# Mutations of an antibody Fv against a DUF305 protein

The target is a DUF305 domain-containing protein from Alphaproteobacteria.

Target sequence: MQNYRIDNLHPEISMKPALLAAFLLAPLPLLAQEADHSGHMMHGNESPATMAFMEANMKMHGAMEIEYTGDADIDFVRGMIAHHQGAIDMARVVLEHGDDPEVKKLAEEIIAAQESEIRWMTEWLEKNGG

Starting Fv: VH: QVQLQESGPGLVKPSETLSLTCTVSGFPISRDDWHWVRQAPGKGLEWLGVILPGGTKKYNTPFTSRLTISVDTSKNQFSLKLSSVTAADTAVYYCARLTGAEDHHWGQGTLVTVSS VL: EIVLTQSPDFQSVTPKEKVTITCRASQSVNIFLHWYQQKPDQSPKLLIKHASILESGIPSRFSGSGSGTDFTLTINSLEAEDAATYYCQQSFKYPFTFGQGTKLEIK

Co-folded model of the target and the binder:
């Protein structure tokens, strides 16, 4: 049985001050490797699927760097269009390269739902100065 | 099936604003990256910038103060404005789709001459 | 900014010879390097995407190789219609950049 104080010792709380200090002291190269898509040089996997996933991720990262207006509605809609298109791109990669019919069905459902939402968000921006 | 076509004035006076529009057919403009590239006569290709899904824009460094790329989703068009032009801005301007899982596409290009 | 340097700038080549054009990036672009062919008064035409993937409809005499910073476009058994200017382009990091171009002419 794990040792906890009910309010202070669950898995997230295992980030005690020493662990938080480690986060604050994390080397910039490690953070850049994990967060910076442009610096992703881990193994250079060149399968067609891997290349397509890497490209979709790079595009989504670029698109999600929106210029914030300060209007929460506009900023949300712009960011969510970028996010949804990235998800659609990834779903299409799995439809082309994947083998599992259950995963492919999920990908089709993701595409259909998120295309509908992008259409709504695009029309909303047109009407609201986006 | 996707087609891109540039349109706009072929002659612009120095110090004025060059303005071009790219009409996209066969694909929703909100769902991909759309680029502007130019080529001065006898010179190489120069990437100008891109508009991304959701409206994020990225500009090549020399153009950050003069270049504006915008989109009109109701017309399925995206546009280029380059302010304070000089003779050095004389070029063929291309709109293009340069990345993605789908096919790459280029417009036919339109020559813009900057002259008095 | 990632600078792409092509070599050579110009090459005059006999038909049926093998042609090699190189592109060197100032920093790694992984495999996100593409090759275009451009003939006079035409838009650029994609030949090779992601360093080595031949685009549909492009003759098999064209091939690409490399990753990281050093890339090569190869034309096996050059044909007269291959006279054109060739550009590499990276899509790894904004701003996207093109090499300065390599002009091929037929002797």
């Amino acid at each position: 049985m794990q040792n906890y104080r009910i309010d202070n010792l669950h898995p997230e709380i295992s980030m005690k001050p020493a662990l938080l200090a480690a986060f604050l002291l994390a080397p910039l190269p490690l953070l850049a490797q994990e967060a910076d898509h442009s610096g992703h040089m881990m193994h250079g996997n060149e399968s067609p699927a891997t290349m397509a996933f890497m490209e979709a991720n790079m595009k989504m990262h670029g698109a999600m760097e929106i210029e914030y207006t300060g209007d929460a509605d506009i900023d949300f809609v712009r960011g969510m269009i970028a996010h949804h298109q990235g998800a659609i791109d990834m779903a299409r990669v799995v439809l082309e390269h994947g083998d599992d019919p259950e995963v492919k069905k999920l990908a089709e459902e993701i595409i259909a739902a998120q295309e509908s939402e992008i259409r709504w968000m695009t029309e909303w921006l047109e009407k609201n100065g986006g | 099936q996707v087609q891109l076509q540039e349109s706009g004035p072929g002659l612009v006076k120095p110090s004025e604003t060059l303005s071009l529009t790219c009409t996209v057919s066969g694909f929703p403009i909100s769902r991909d990256d759309w680029h502007w590239v130019r080529q001065a006569p006898g010179k190489g290709l120069e990437w100008l910038g891109v508009i991304l899904p959701g409206g994020t824009k990225k500009y090549n460094t020399p153009f950050t103060s003069r270049l504006t790329i915008s989109v009109d989703t109701s017309k399925n068009q995206f546009s280029l404005k380059l302010s304070s032009v000089t003779a050095a801005d004389t070029a063929v301007y291309y709109c293009a789709r340069l990345t993605g899982a789908e096919d790459h596409h280029w417009g036919q290009g339109t020559l813009v001459t900057v002259s008095s | 900014e990632i600078v792409l340097t092509q070599s050579p700038d110009f090459q005059s080549v006999t038909p049926k010879e093998k042609v090699t054009i190189t592109c060197r990036a100032s920093q790694s672009v992984n495999i996100f390097l593409h090759w275009y062919q451009q003939k006079p008064d035409q838009s650029p035409k994609l030949l090779i995407k992601h360093a080595s993937i031949l685009e549909s409809g492009i003759p098999s005499r064209f091939s690409g190789s490399g990753s990281g910073t050093d890339f090569t476009l190869t034309i096996n058994s050059l044909e007269a219609e291959d006279a054109a200017t060739y550009y590499c382009q990276q899509s790894f990091k904004y701003p996207f950049t093109f090499g300065q171009g390599t002009k091929l002419e037929i002797k």

All structures and binding outcomes here are computer predictions, not measurements.

## VL Phe32 to His

The starting Fv is the first template. Its VL Phe32 (numbered sequentially along each chain), in CDR-L1, rests against target Met54 and Glu55. Mutation to His is predicted to be strongly deleterious. No reliable complex emerges, perhaps because the smaller ring covers too little of this helix.

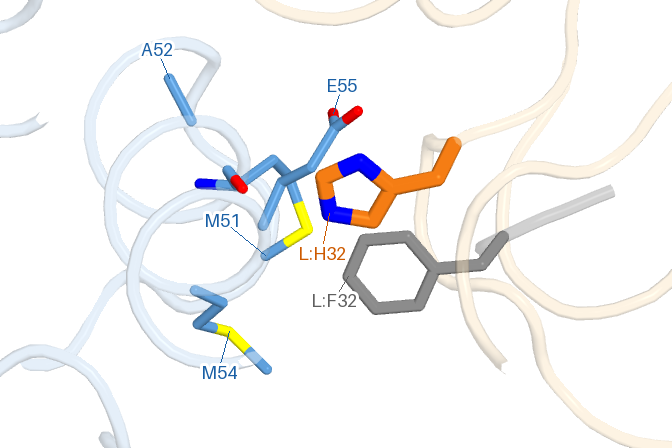
VL Phe32 to His near target Met54 and Glu55, with the old side chain gray, the new one orange and target residues blue. These views use one predicted model apiece and draw its polar contacts as dashes; the text counts only contacts that most of the models share.

## VH Pro53 to Phe

In CDR-H2, VH Pro53 lies against target Gln85. The prediction for Phe is deleterious. The mutant cannot be placed with confidence, and the bulky ring may not fit where the compact proline does.

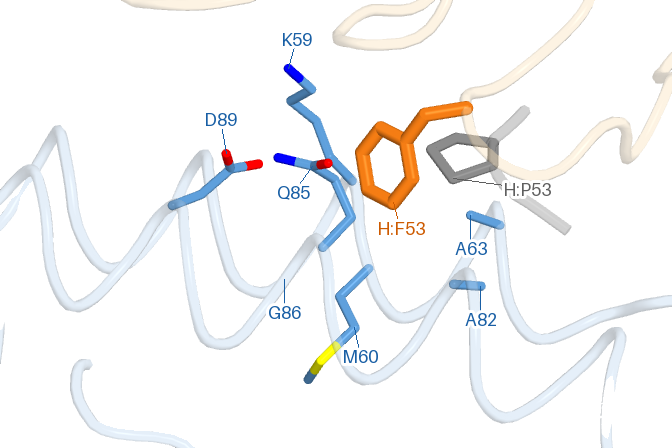
VH Pro53 to Phe near target Ala82, Gln85 and Gly86.

## VH Ser30 to Gln, VL Phe32 to Arg and VL Tyr94 to Ala

VH Ser30 (CDR-H1) grazes target Ile81, Ile118 and Thr122, VL Phe32 covers Met54 and Glu55, and VL Tyr94 (CDR-L3) brushes Gly62. Their mutation to Gln, Arg and Ala is predicted to be neutral, and the template stays.

VH Gln30 meets target Thr122, while VL Arg32 hydrogen-bonds to the Met54 backbone and contacts Met58. VL Ala94 has no lasting contact, and the VH Gly100 backbone loses its hydrogen bond to target Glu55. The long Arg may substitute for Phe, although the other mutations could mask a cost.

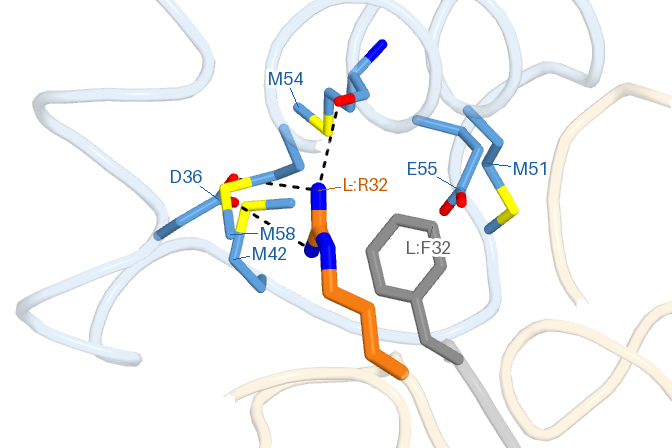
VL Phe32 to Arg near target Met54, Glu55 and Met58.

## VL Phe32 to Ile

Ile replaces the VL Phe32 ring that lies on target Met54 and Glu55. The predicted effect is strongly deleterious, with no dependable binding mode. Hydrophobicity alone seems insufficient: the His, Arg and Ile mutants together suggest that this position needs size and reach.

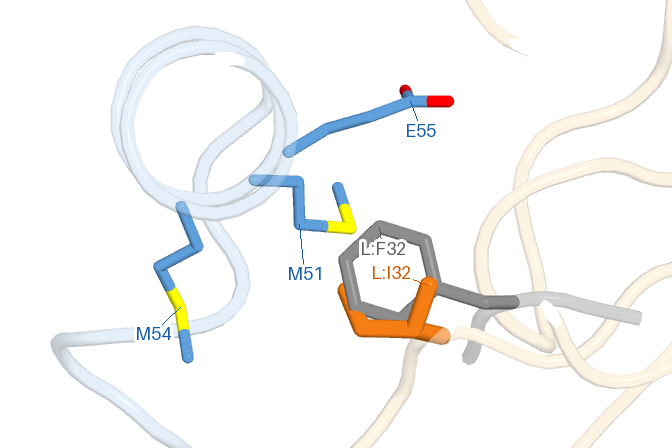
VL Phe32 to Ile near target Met51, Met54 and Glu55.

## VH Ser30 to Thr, VH Thr99 to His and VL Phe92 to His

Thr replaces the lightly engaged VH Ser30. His replaces both VH Thr99 (CDR-H3), which contacts target Lys59, and VL Phe92 (CDR-L3), which skims Met58. The combination is predicted to be beneficial and becomes the template.

VH His99 keeps the contact with target Lys59, while VH Thr30 and VL His92 only graze Thr122 and Met58, respectively. These similar contacts do not explain the gain, and no single mutation can be credited.

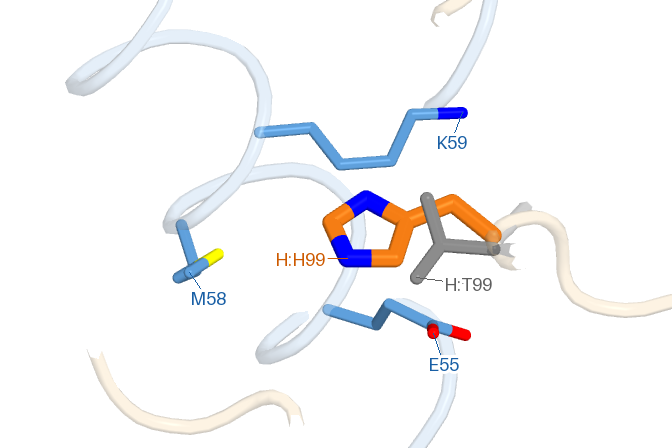
VH Thr99 to His near target Glu55, Met58 and Lys59.

## VH Gly54 to Ala

VH Gly54 in CDR-H2 makes faint contact with target Arg78 and Ile81. Ala here is predicted to be strongly deleterious and yields no trustworthy complex. There may be no room for a side chain, or the loop may need backbone angles that favor glycine.

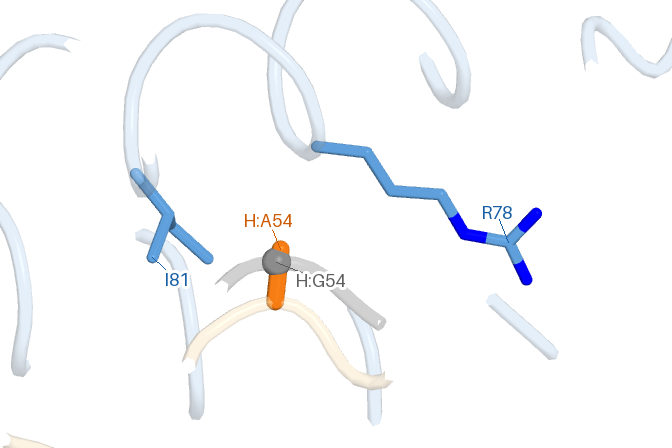
VH Gly54 to Ala near target Arg78 and Ile81.

## VH Arg31 to Asn, VH Pro53 to Phe and VL His50 to Arg

VH Arg31 (CDR-H1) hydrogen-bonds to target Gln85, forms a salt bridge with Glu115 and touches Ile118. VH Pro53 also meets Gln85, while VL His50 (CDR-L2) contacts target Met51 and hydrogen-bonds to Glu55. Changing them to Asn, Phe and Arg is predicted to be strongly deleterious. The mutant's placement is uncertain. Since it fares worse against its template than VH Phe53 did alone, the other mutations probably add to the cost.

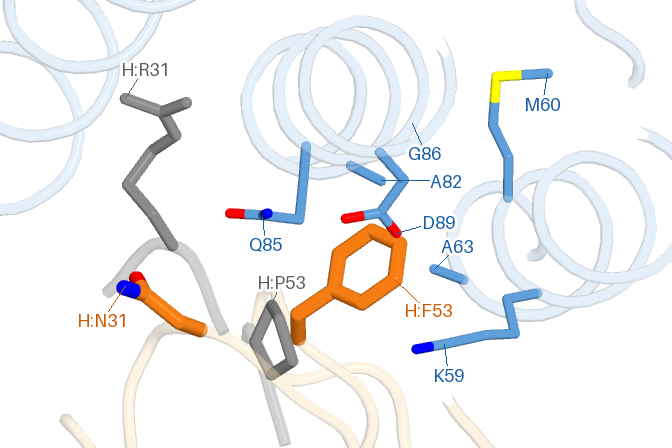
VH Pro53 to Phe and VH Arg31 to Asn near target Ala82, Gln85 and Asp89.

## VH Asp33 to Phe

VH Asp33 in CDR-H1 just reaches target Lys59. Mutation to Phe gives a strongly deleterious prediction and no credible docking. A small acid plausibly suits the neighboring lysine better than a large, uncharged ring.

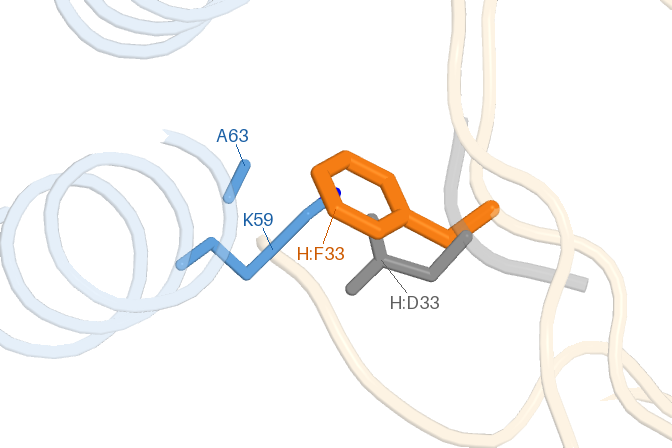
VH Asp33 to Phe near target Lys59 and Ala63.

## VH Arg31 to Trp

Trp replaces VH Arg31, which engages target Gln85, Glu115 and Ile118 but sits near the like-charged Arg92. This mutant is predicted to be strongly deleterious. Its contacts cannot be assigned, but losing the salt bridge and adding rigid bulk probably outweigh any relief from repulsion.

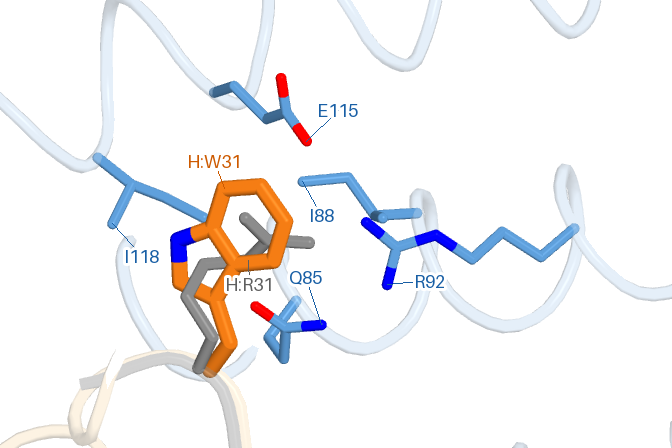
VH Arg31 to Trp, overlaid on the template's pose, near target Gln85, Arg92 and Glu115.

## VH Leu52 to Glu, VH Gly54 to Thr and VL Phe96 to Leu

VH Leu52 (CDR-H2) sits on target Gly62 and Ala63, VH Gly54 borders Arg78 and Ile81, and VL Phe96 (CDR-L3) brushes Met58. With Glu, Thr and Leu in their places, the prediction is strongly deleterious. No convincing complex forms. Losing the glycine could suffice, given the Ala54 mutant, so the other mutations cannot be judged.

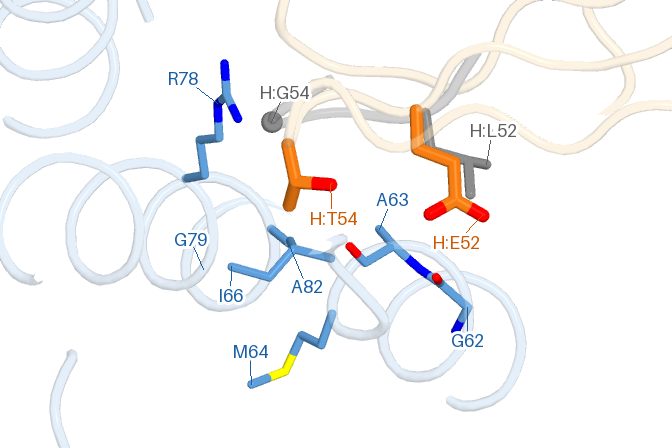
VH Leu52 to Glu and VH Gly54 to Thr, overlaid on the template's pose, near target Gly62, Ala63 and Arg78.

## VH His99 to Asp

VH His99 leans on target Lys59. Exchanging it for Asp is predicted to be deleterious. Instead of pairing with the lysine, the carboxylate lies near target Glu55, where repulsion is a likely penalty.

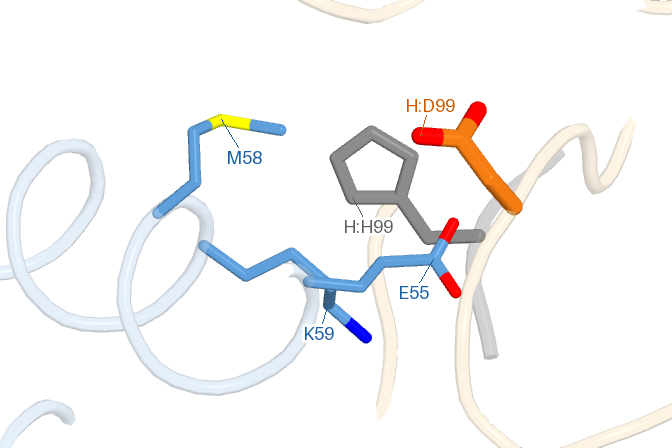
VH His99 to Asp near target Glu55, Met58 and Lys59.

## VH Arg31 to Lys

Lys takes the place of VH Arg31 and its links to target Gln85, Glu115 and Ile118. A deleterious effect is predicted. The salt bridge to Glu115 and the proximity to Arg92 persist, and VH Asp33 settles against target Lys59, but the Gln85 and Ile118 contacts disappear. Charge alone apparently cannot replace arginine's hydrogen bonding and packing.

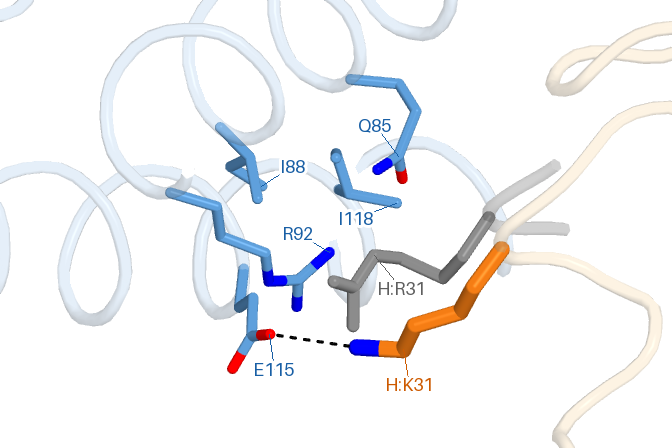
VH Arg31 to Lys near target Gln85, Arg92, Glu115 and Ile118.

## VL Ile31 to Phe

VL Ile31 in CDR-L1 contacts target Met51. Phe is predicted to be beneficial and enters the template. The ring keeps Met51 and reaches target Glu46. Elsewhere, VH Asp33 gains a salt bridge to target Lys59, and VL Ile53 loses contact with Met51. A broader aromatic face may suit the flexible methionine.

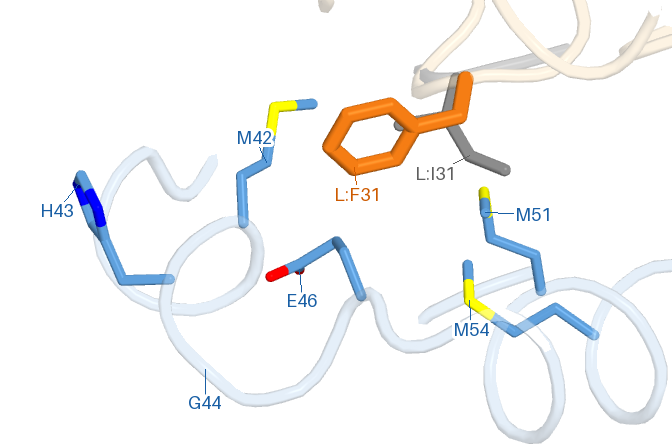
VL Ile31 to Phe near target Glu46, Met51 and Met54.

## VH Leu52 to Ala

VH Leu52 spans target Gly62 and Ala63. Shortening it to Ala is predicted to be beneficial, and the mutation is kept.

VH Ala52 touches only target Ala63. VH Glu102 gains a salt bridge to target Arg92, and VL Phe32 takes over contact with Met58 from VL Phe96. VH Asp33 loses its bridge to target Lys59, and VH Lys58 leaves Gly62. The smaller side chain may let the Fv settle differently on the helices.

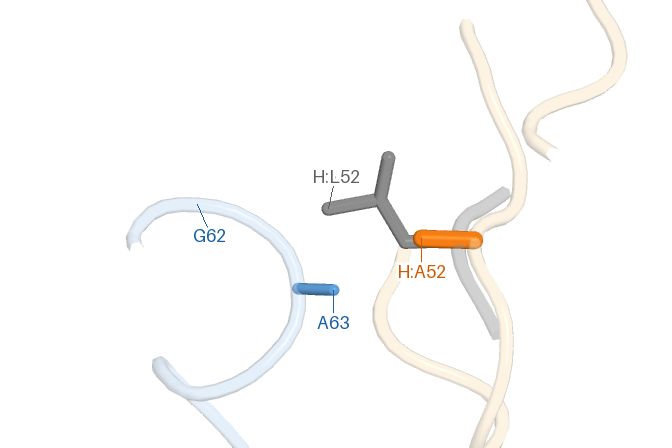
VH Leu52 to Ala near target Gly62 and Ala63.

## The resulting design

The best design carries VH Thr30, Ala52 and His99 with VL Phe31 and His92. Its predicted binding is far better than that of the starting Fv, with moderate confidence in the interface.

Final Fv: VH: QVQLQESGPGLVKPSETLSLTCTVSGFPITRDDWHWVRQAPGKGLEWLGVIAPGGTKKYNTPFTSRLTISVDTSKNQFSLKLSSVTAADTAVYYCARLHGAEDHHWGQGTLVTVSS VL: EIVLTQSPDFQSVTPKEKVTITCRASQSVNFFLHWYQQKPDQSPKLLIKHASILESGIPSRFSGSGSGTDFTLTINSLEAEDAATYYCQQSHKYPFTFGQGTKLEIK

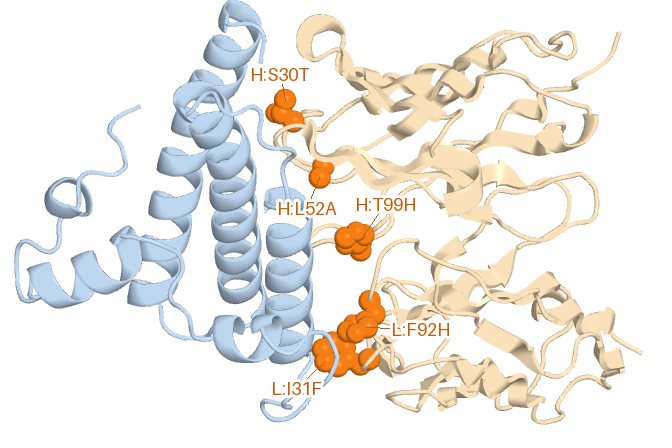
The final complex, with the target pale blue, the Fv pale orange and mutated side chains as orange spheres.

In VL, the predictions favor large side chains over target Met51, Met54 and Met58, with Phe at both 31 and 32. His and Ile at 32 are disfavored, though Arg is tolerated in combination. VL His50 supplies a hydrogen bond to target Glu55.

In VH, they favor Arg31 against target Gln85 and Glu115, where neither Lys nor Trp substitutes. Modelled salt bridges also join VH Asp32, Lys58 and Glu102 to target Lys59, Glu65 and Arg92, respectively, although no mutant tests these positions. CDR-H2 fares best with compact residues: Ala52, Pro53 and Gly54. The predictions argue against Phe at VH 33 or 53, replacing the glycine at VH 54, and placing Asp at VH 99 beside target Glu55.